Redesigning a nanobody against a KEOPS Pcc1-like subunit

The target was the Pcc1-like subunit of the KEOPS complex from Methanosalsum: MELTSRSIFEISDNSIARYIYDTLLPEIETPVSDRSNVMLFLEDNTLIMTVQSSDIISMRSALNTWLRLIAISYEIFNKLEADSALEI

The starting binder was this nanobody, numbered sequentially along its chain: EVQLVESGGGLVQAGGSLGLSCSASGLTFSRYYMGWYRQAPGKQREFVARIGNAGYASYADTVKGRFTISRDNAKNTVYLQMNSLKPEDTAVYYCSSLNVYFEEYWGQGTLVTVSS

Co-folded model of the target and the binder:
């Protein structure tokens, strides 16, 4: 049985959405699993993560991994943005 | 209803360059990953290059540094610029598209022949 999920993130700052897209796509494209497939889409400031897996265990694992990485990337961008603003 | 039409294939000498293009219709182009795959006679279809809907490009190791994928959303077209061509690049090259639901569409292919 194929399971599919879509996680939709409407991010108010397009720069953050772009940063997450550019930062995570290399990580998603590099690791390939026979049990799950992950893709990331960016439409303006809407980030869409799509996961397809063969079972619920693989789905949970993929979601836990990639949602955490999205959150970390968001936090890193905010730290970088704050540092750049102080440099003006 | 979705149609992908490749063009630009032909005969080229080793070391030469060739540009492929793929025109897409019947889809909202900016919402799709676009890609190129190739199949040499007697071999399985293999990944060449892919470009995400927002422009991130990735390549097979065998073509990195020689091939460049790009897209023009205004023209609903994806391109593959192939430089430093080798006889082992000889294949039928297929355009592909993929949406958020993992629905795939394929073109009919265009033949590229690289002579030594």

No measurements went into this account; every structure and outcome is a prediction.

The binder was first altered by N53W, and its predicted grip on the target was thereby loosened. The replacement put a bulky indole in place of a small polar amide in CDR2. Neither the starting design nor the variant settled into a trustworthy pose, so no contacts could explain the difference. The starting design remained the current lead.

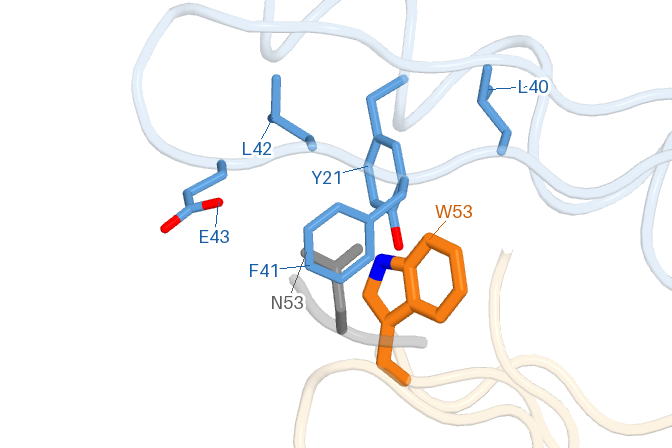
N53W near target residues Tyr21, Phe41 and Leu42, with the old side chain in gray, the new one in orange and the target's residues in blue. In every panel, a dashed line is a polar contact in that particular model; the text follows the consensus of the predictions, so the two can differ.

In the F102I variant, the modelled interaction with the target was weakened. This CDR3 position stayed hydrophobic but traded a flat ring for a smaller, branched side chain. The binder's placement was still uncertain, and Phe102 was kept.

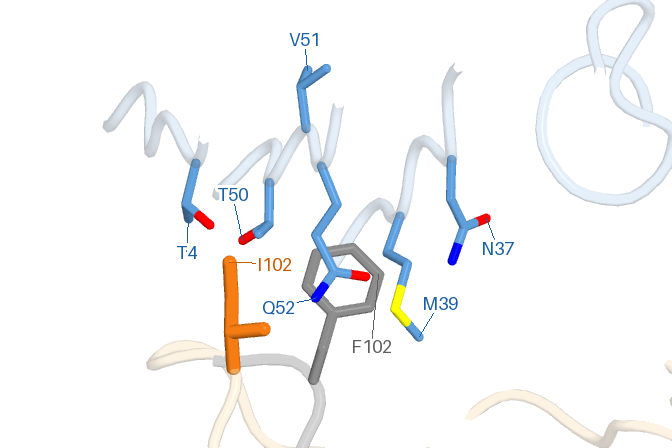
F102I with target residues Asn37, Met39, Thr50 and Gln52.

The Y33S+A54W variant was predicted to engage the target less strongly than the current lead did. It removed a ring from CDR1 and added a large one to CDR2. Without a reliable pose, neither replacement could be singled out, and both were dropped.

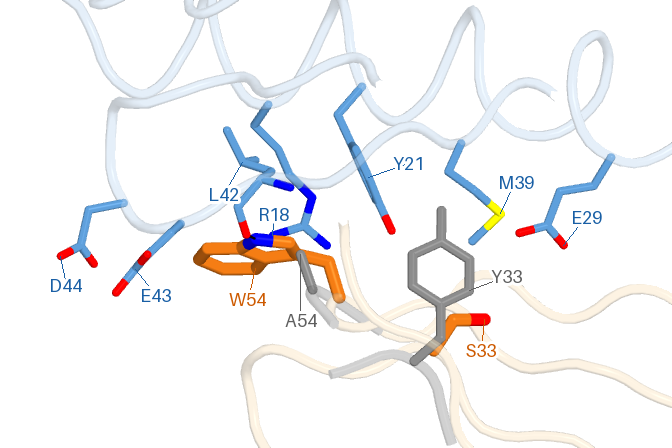
Y33S+A54W with target residues including Arg18, Tyr21, Met39 and Leu42.

I'd call N99E a loser for predicted binding. It introduced a negative charge into CDR3, which could be unwelcome against a target rich in acidic residues, but there was no dependable model of the complex to support that guess. Asn99 stayed.

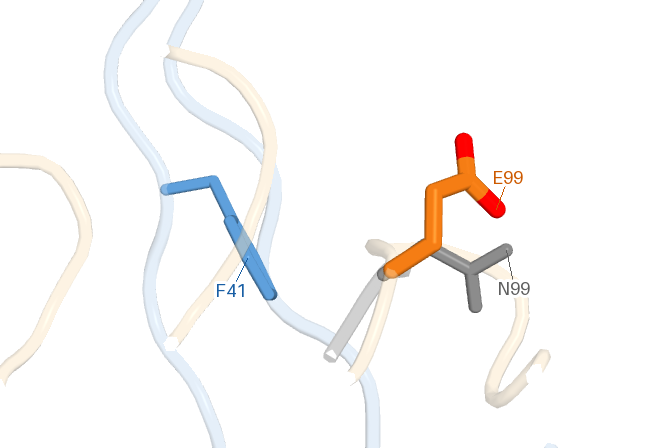
N99E with the target's Phe41.

After G52Y+N53I+A54V, the binder was expected to bind more loosely. A run of small CDR2 residues had become larger and more hydrophobic. The added nonpolar surface did not produce a convincing docking arrangement, and the starting design kept its place.

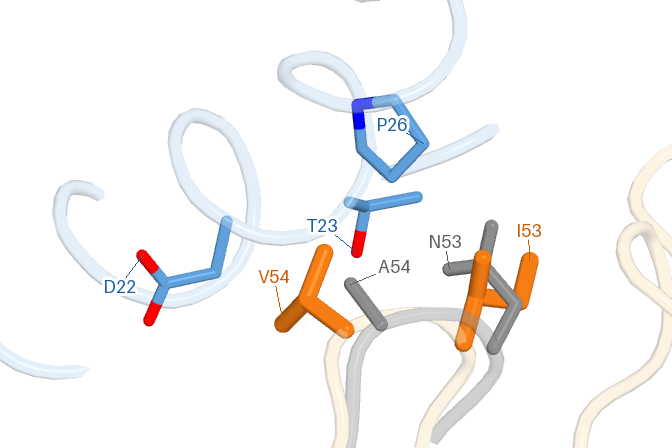
N53I and A54V with target residues Asp22, Thr23 and Pro26, the old binder laid onto the new pose.

As for F102W, it was predicted to bind the target more tightly, and it became the current lead. For the first time the binder had a well-defined pose. Its new Trp102 lay against the target's strand residues Asn37, Val38, Met39, Thr50, Val51 and Gln52, and hydrogen-bonded to that same Thr50. Tryptophan offers a broader face than phenylalanine, along with a ring NH that can donate a hydrogen bond. Since the smaller isoleucine had done worse here, I infer that this partly polar patch favored a wide aromatic side chain.

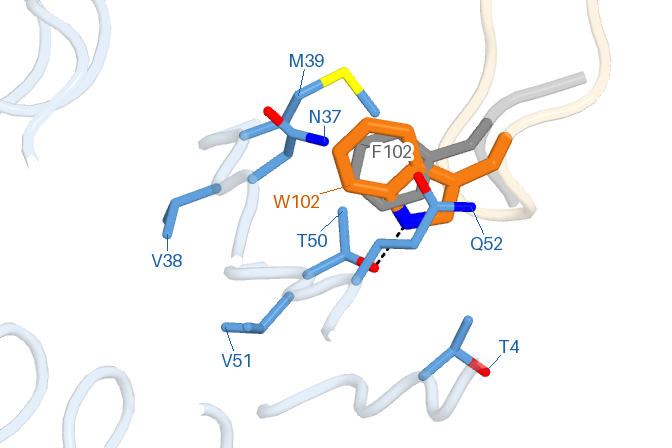
F102W with target residues Asn37, Val38, Met39, Thr50, Val51 and Gln52.

The new lead was altered by R31N+G55E+Y56W, which greatly loosened its computed grip. In the lead, the binder's Arg31 in CDR1 formed a salt bridge with the target's Glu43. In CDR2, Gly55 grazed the target's Tyr21, while Tyr56 rested on the target's helical residues Tyr21, Leu25, Pro26 and Glu29. The variant no longer had a credible pose. Losing a positive charge, adding a negative one or crowding the helix could each have contributed, and all of the replacements were discarded.

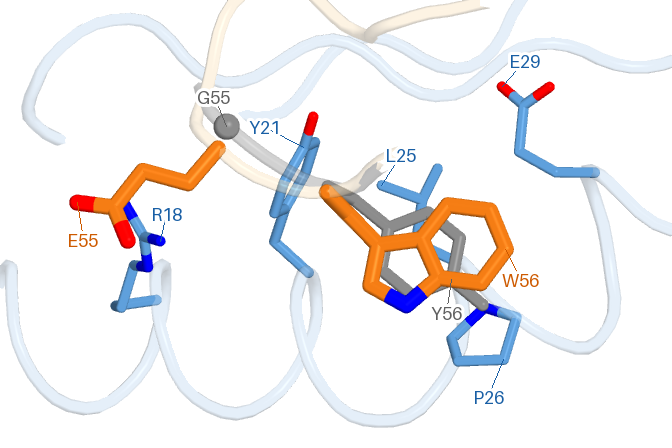
G55E and Y56W with target residues Arg18, Tyr21, Leu25, Pro26 and Glu29.

In the R50S variant, the predicted interaction was weakened. The binder's Arg50, in CDR2, had made a salt bridge with the target's Glu29, whereas serine made no lasting contact. The binder's Tyr56 also lost touch with the target's Tyr21. Serine is short and uncharged, so the likely cost was the missing charge pair, perhaps with some loss of support for the nearby loop. Arg50 was retained.

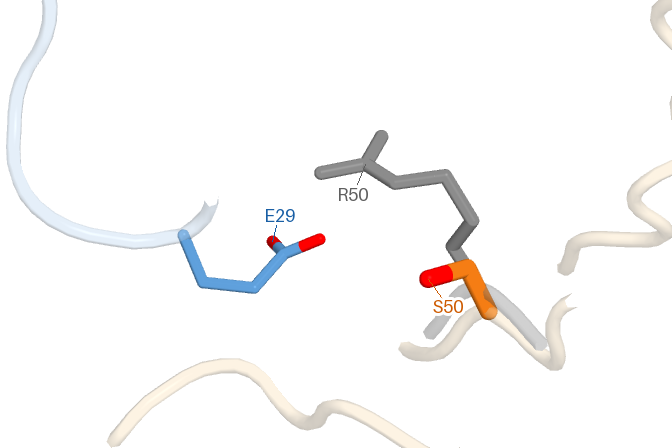
R50S with the target's Glu29.

The Y56F variant engaged the target about as strongly as the current lead did, according to the prediction. Phenylalanine still covered the target's Leu25, Pro26 and Glu29, though it no longer reached Tyr21. This suggested that the ring did the useful work on the helix and that the hydroxyl was dispensable. With nothing gained, the lead kept Tyr56.

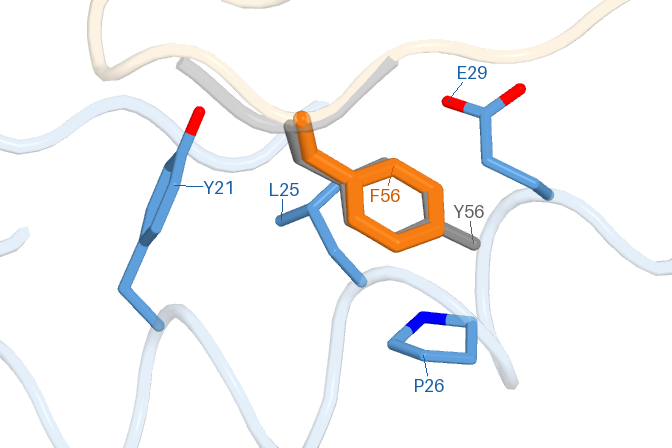
Y56F with target residues Tyr21, Leu25, Pro26 and Glu29.

Y33Q+Y56D I'd count as a loser for modelled binding. The binder's Tyr33 had packed against the target's strand at Met39, Leu40 and Phe41, with a hydrogen bond to the backbone of Leu40. Glutamine kept only the Phe41 contact. At binder position 56, aspartate held on to just Leu25 of the target and brought its negative charge close to the target's Asp22. Reduced packing at both sites and charge repulsion were plausible causes, though their shares could not be separated. Both tyrosines stayed.

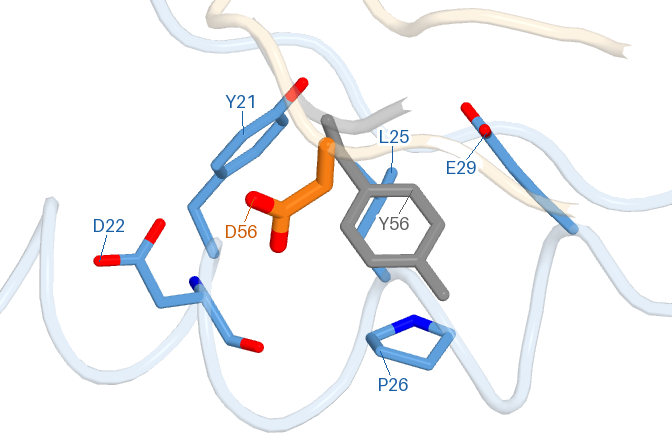
Y56D with target residues Tyr21, Asp22, Leu25, Pro26 and Glu29.

After Y33L+N53H, the binder was expected to bind far more loosely, and its pose became unreliable. In the lead, the binder's Asn53 touched the target's Phe41 and hydrogen-bonded to the backbone of Leu42, just along the strand from where Tyr33 bonded to Leu40. Leucine has no side-chain group for such a bond, and histidine presents its polar atoms in a different geometry from asparagine. The pair may therefore have undone the binder's hold on this stretch of backbone. Neither was adopted.

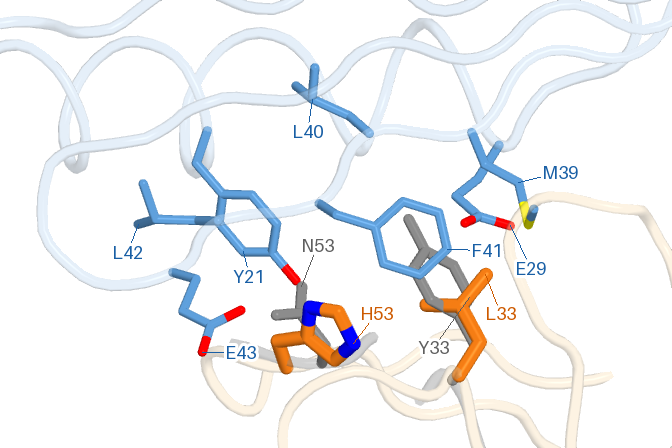
Y33L+N53H with target residues Met39, Leu40, Phe41 and Leu42, the variant laid onto the earlier design's pose.

With R31K+V100N, the binder was predicted to bind more tightly, and both replacements entered the current lead. Its Lys31 still lay against the target's Glu43, but without arginine's salt bridge. In CDR3, Asn100 kept valine's contacts with the target's Phe41 and Ile48 and its backbone hydrogen bond to the target's Thr50, while giving up the packing against Arg6. The binder's Trp102 also slipped away from the target's Val38. These contacts did not explain the gain, although they showed that the Glu43 salt bridge was not essential.

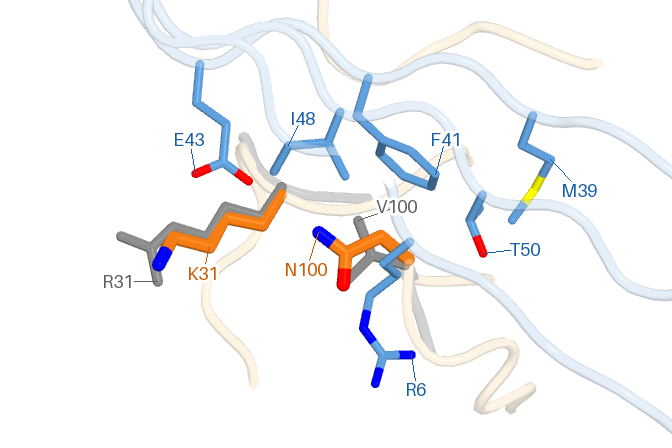
R31K+V100N with target residues Arg6, Phe41, Glu43, Ile48 and Thr50.

The binder was next altered by G52A, and its modelled grip was tightened. Its Gly52 had only brushed the target's Tyr21, and alanine lightly touched Leu25 as well. Next door, the binder's Asn53 gained a hydrogen bond to the target's Tyr21, while Tyr56 lost its contact with that ring. A methyl group adds little surface but restricts the backbone, so it may have helped by settling CDR2 into a favorable shape. The earlier variant with tyrosine here carried other replacements, leaving the size limit uncertain. Ala52 was carried forward.

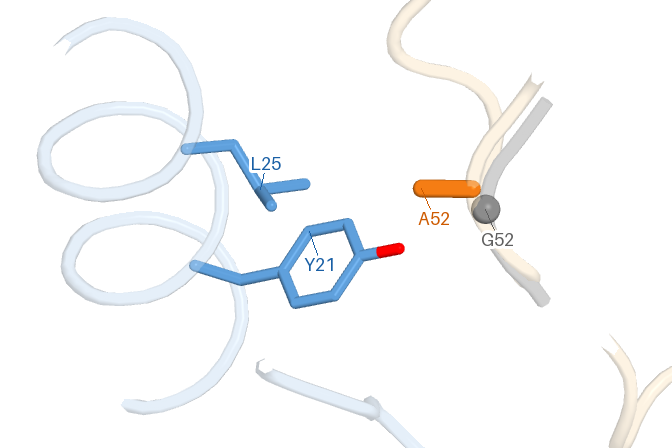
G52A with target residues Tyr21 and Leu25.

In the A54Y+W102T variant, the computed interaction was greatly weakened. The binder's Ala54 had nestled against the target's Tyr21 and Leu42, its backbone hydrogen-bonding to Arg18 and Tyr21. Tyrosine touched Tyr21 and Leu25 but made neither bond. Thr102 reached only the target's Thr4 and Gln52, a fraction of what tryptophan had covered. Elsewhere, the binder's Asn53 lost its hold on the target's Phe41 and Leu42, and its Ser58 stopped packing against Glu29.

The binder's Arg50 did gain hydrogen bonds to the target's Asn37 and the backbone of Val38, evidently too little to compensate. My reading is that extra bulk displaced CDR2 while CDR3 lost its broad anchor, though either could have dominated. The current lead was unchanged.

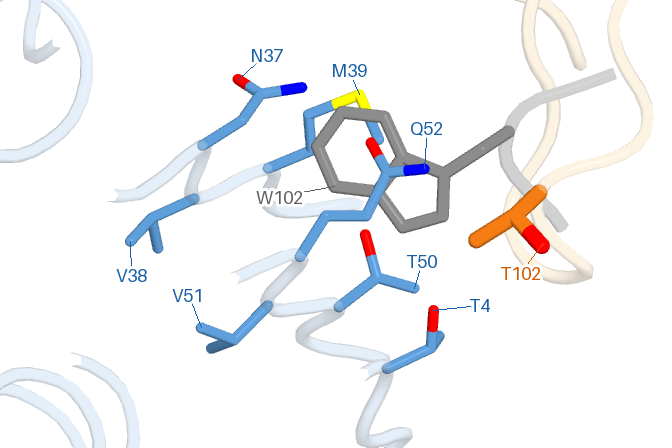
W102T with target residues Thr4, Asn37, Met39, Thr50 and Gln52.

The A57E+S58H+L98I variant was predicted to engage the target more strongly than the current lead did, and it took over with all its replacements. Position 57 in CDR2 made no persistent contact as either alanine or glutamate. The binder's His58 packed against the target's Glu29 but lacked serine's hydrogen bond to it. In CDR3, Ile98 touched the target's Met39, as leucine had. Further along that loop, Trp102 regained the target's Val38, and Asn100 picked up backbone hydrogen bonding to the target's Thr50, a contact also seen earlier. Branched isoleucine may have seated CDR3 better, but no variant isolated its effect.

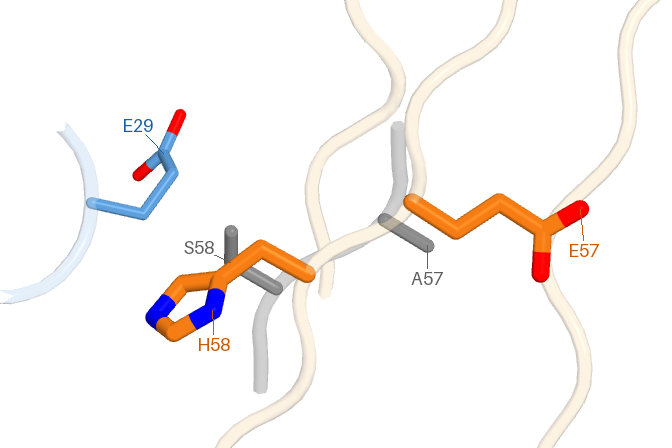
A57E and S58H with the target's Glu29.

I'd call Y33L+H58Y+I98L a heavy loser for predicted binding. The binder's Leu33 touched only the target's Met39, forfeiting tyrosine's contacts with Leu40 and Phe41 and its hydrogen bond. Leu98 left the target's Met39 and merely skimmed Phe41. Tyr58 stayed on the target's Glu29 and added a hydrogen bond to the backbone of Leu25, but the binder's Tyr56 lost its own contact with Glu29. Every variant that replaced Tyr33 had fared worse, making that replacement a natural suspect, though it was never tested alone. The variant was set aside.

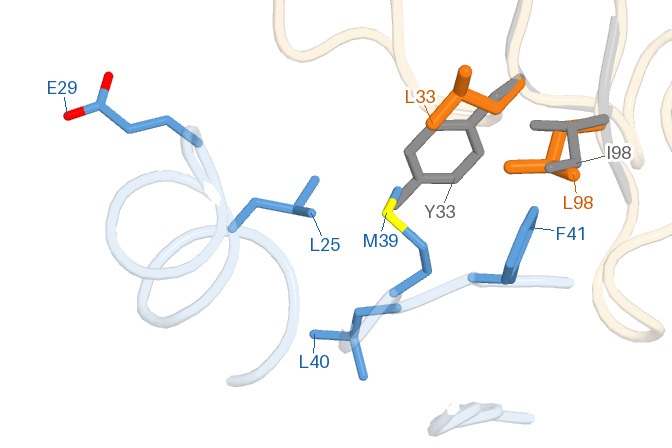
Y33L and I98L with target residues Met39, Leu40 and Phe41.

The best design overall combined R31K+G52A+A57E+S58H+L98I+V100N+F102W. It had a confidently modelled interface and was predicted to bind far better than the starting nanobody.

Its sequence was: EVQLVESGGGLVQAGGSLGLSCSASGLTFSKYYMGWYRQAPGKQREFVARIANAGYEHYADTVKGRFTISRDNAKNTVYLQMNSLKPEDTAVYYCSSINNYWEEYWGQGTLVTVSS

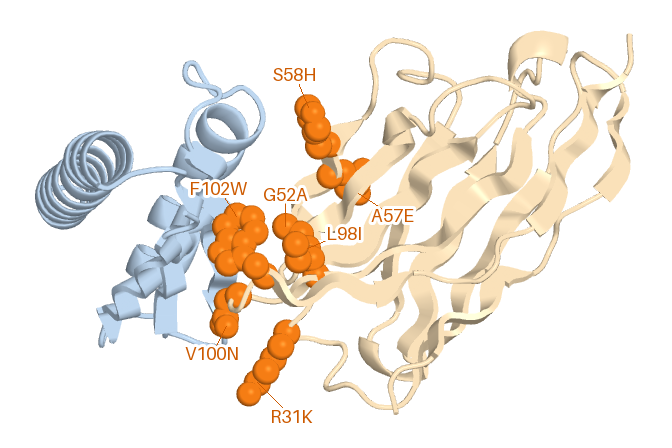
The whole final complex, with the target in pale blue, the binder in pale orange and the side chains that differ from the start as orange spheres.

On the target's strands, the predictions favored a broad aromatic side chain with a hydrogen-bond donor at binder position 102, where tryptophan covered Asn37 to Met39 and Thr50 to Gln52. They also favored keeping the binder's Tyr33 and Asn53, whose polar groups reached the target backbone at Leu40 and Leu42. Supporting contacts came from the binder's Ile98 on Met39, Lys31 on Glu43, Tyr101 on Arg6, and Asn100, which packed against Phe41 and Ile48 and bonded through its backbone to the target's Arg6 and Thr50.

On the helical side, the predictions favored a positive Arg50 opposite the target's Glu29, with His58 alongside, and a tyrosine or phenylalanine at binder position 56 over Leu25 and Pro26. Small alanines suited binder positions 52 and 54 near the target's Tyr21. They argued against shrinking position 102 or removing the charge at position 50. Less directly, since these changes came in combinations, they disfavored replacing Tyr33, adding bulk at position 54, and placing an acidic side chain near the target's Asp22.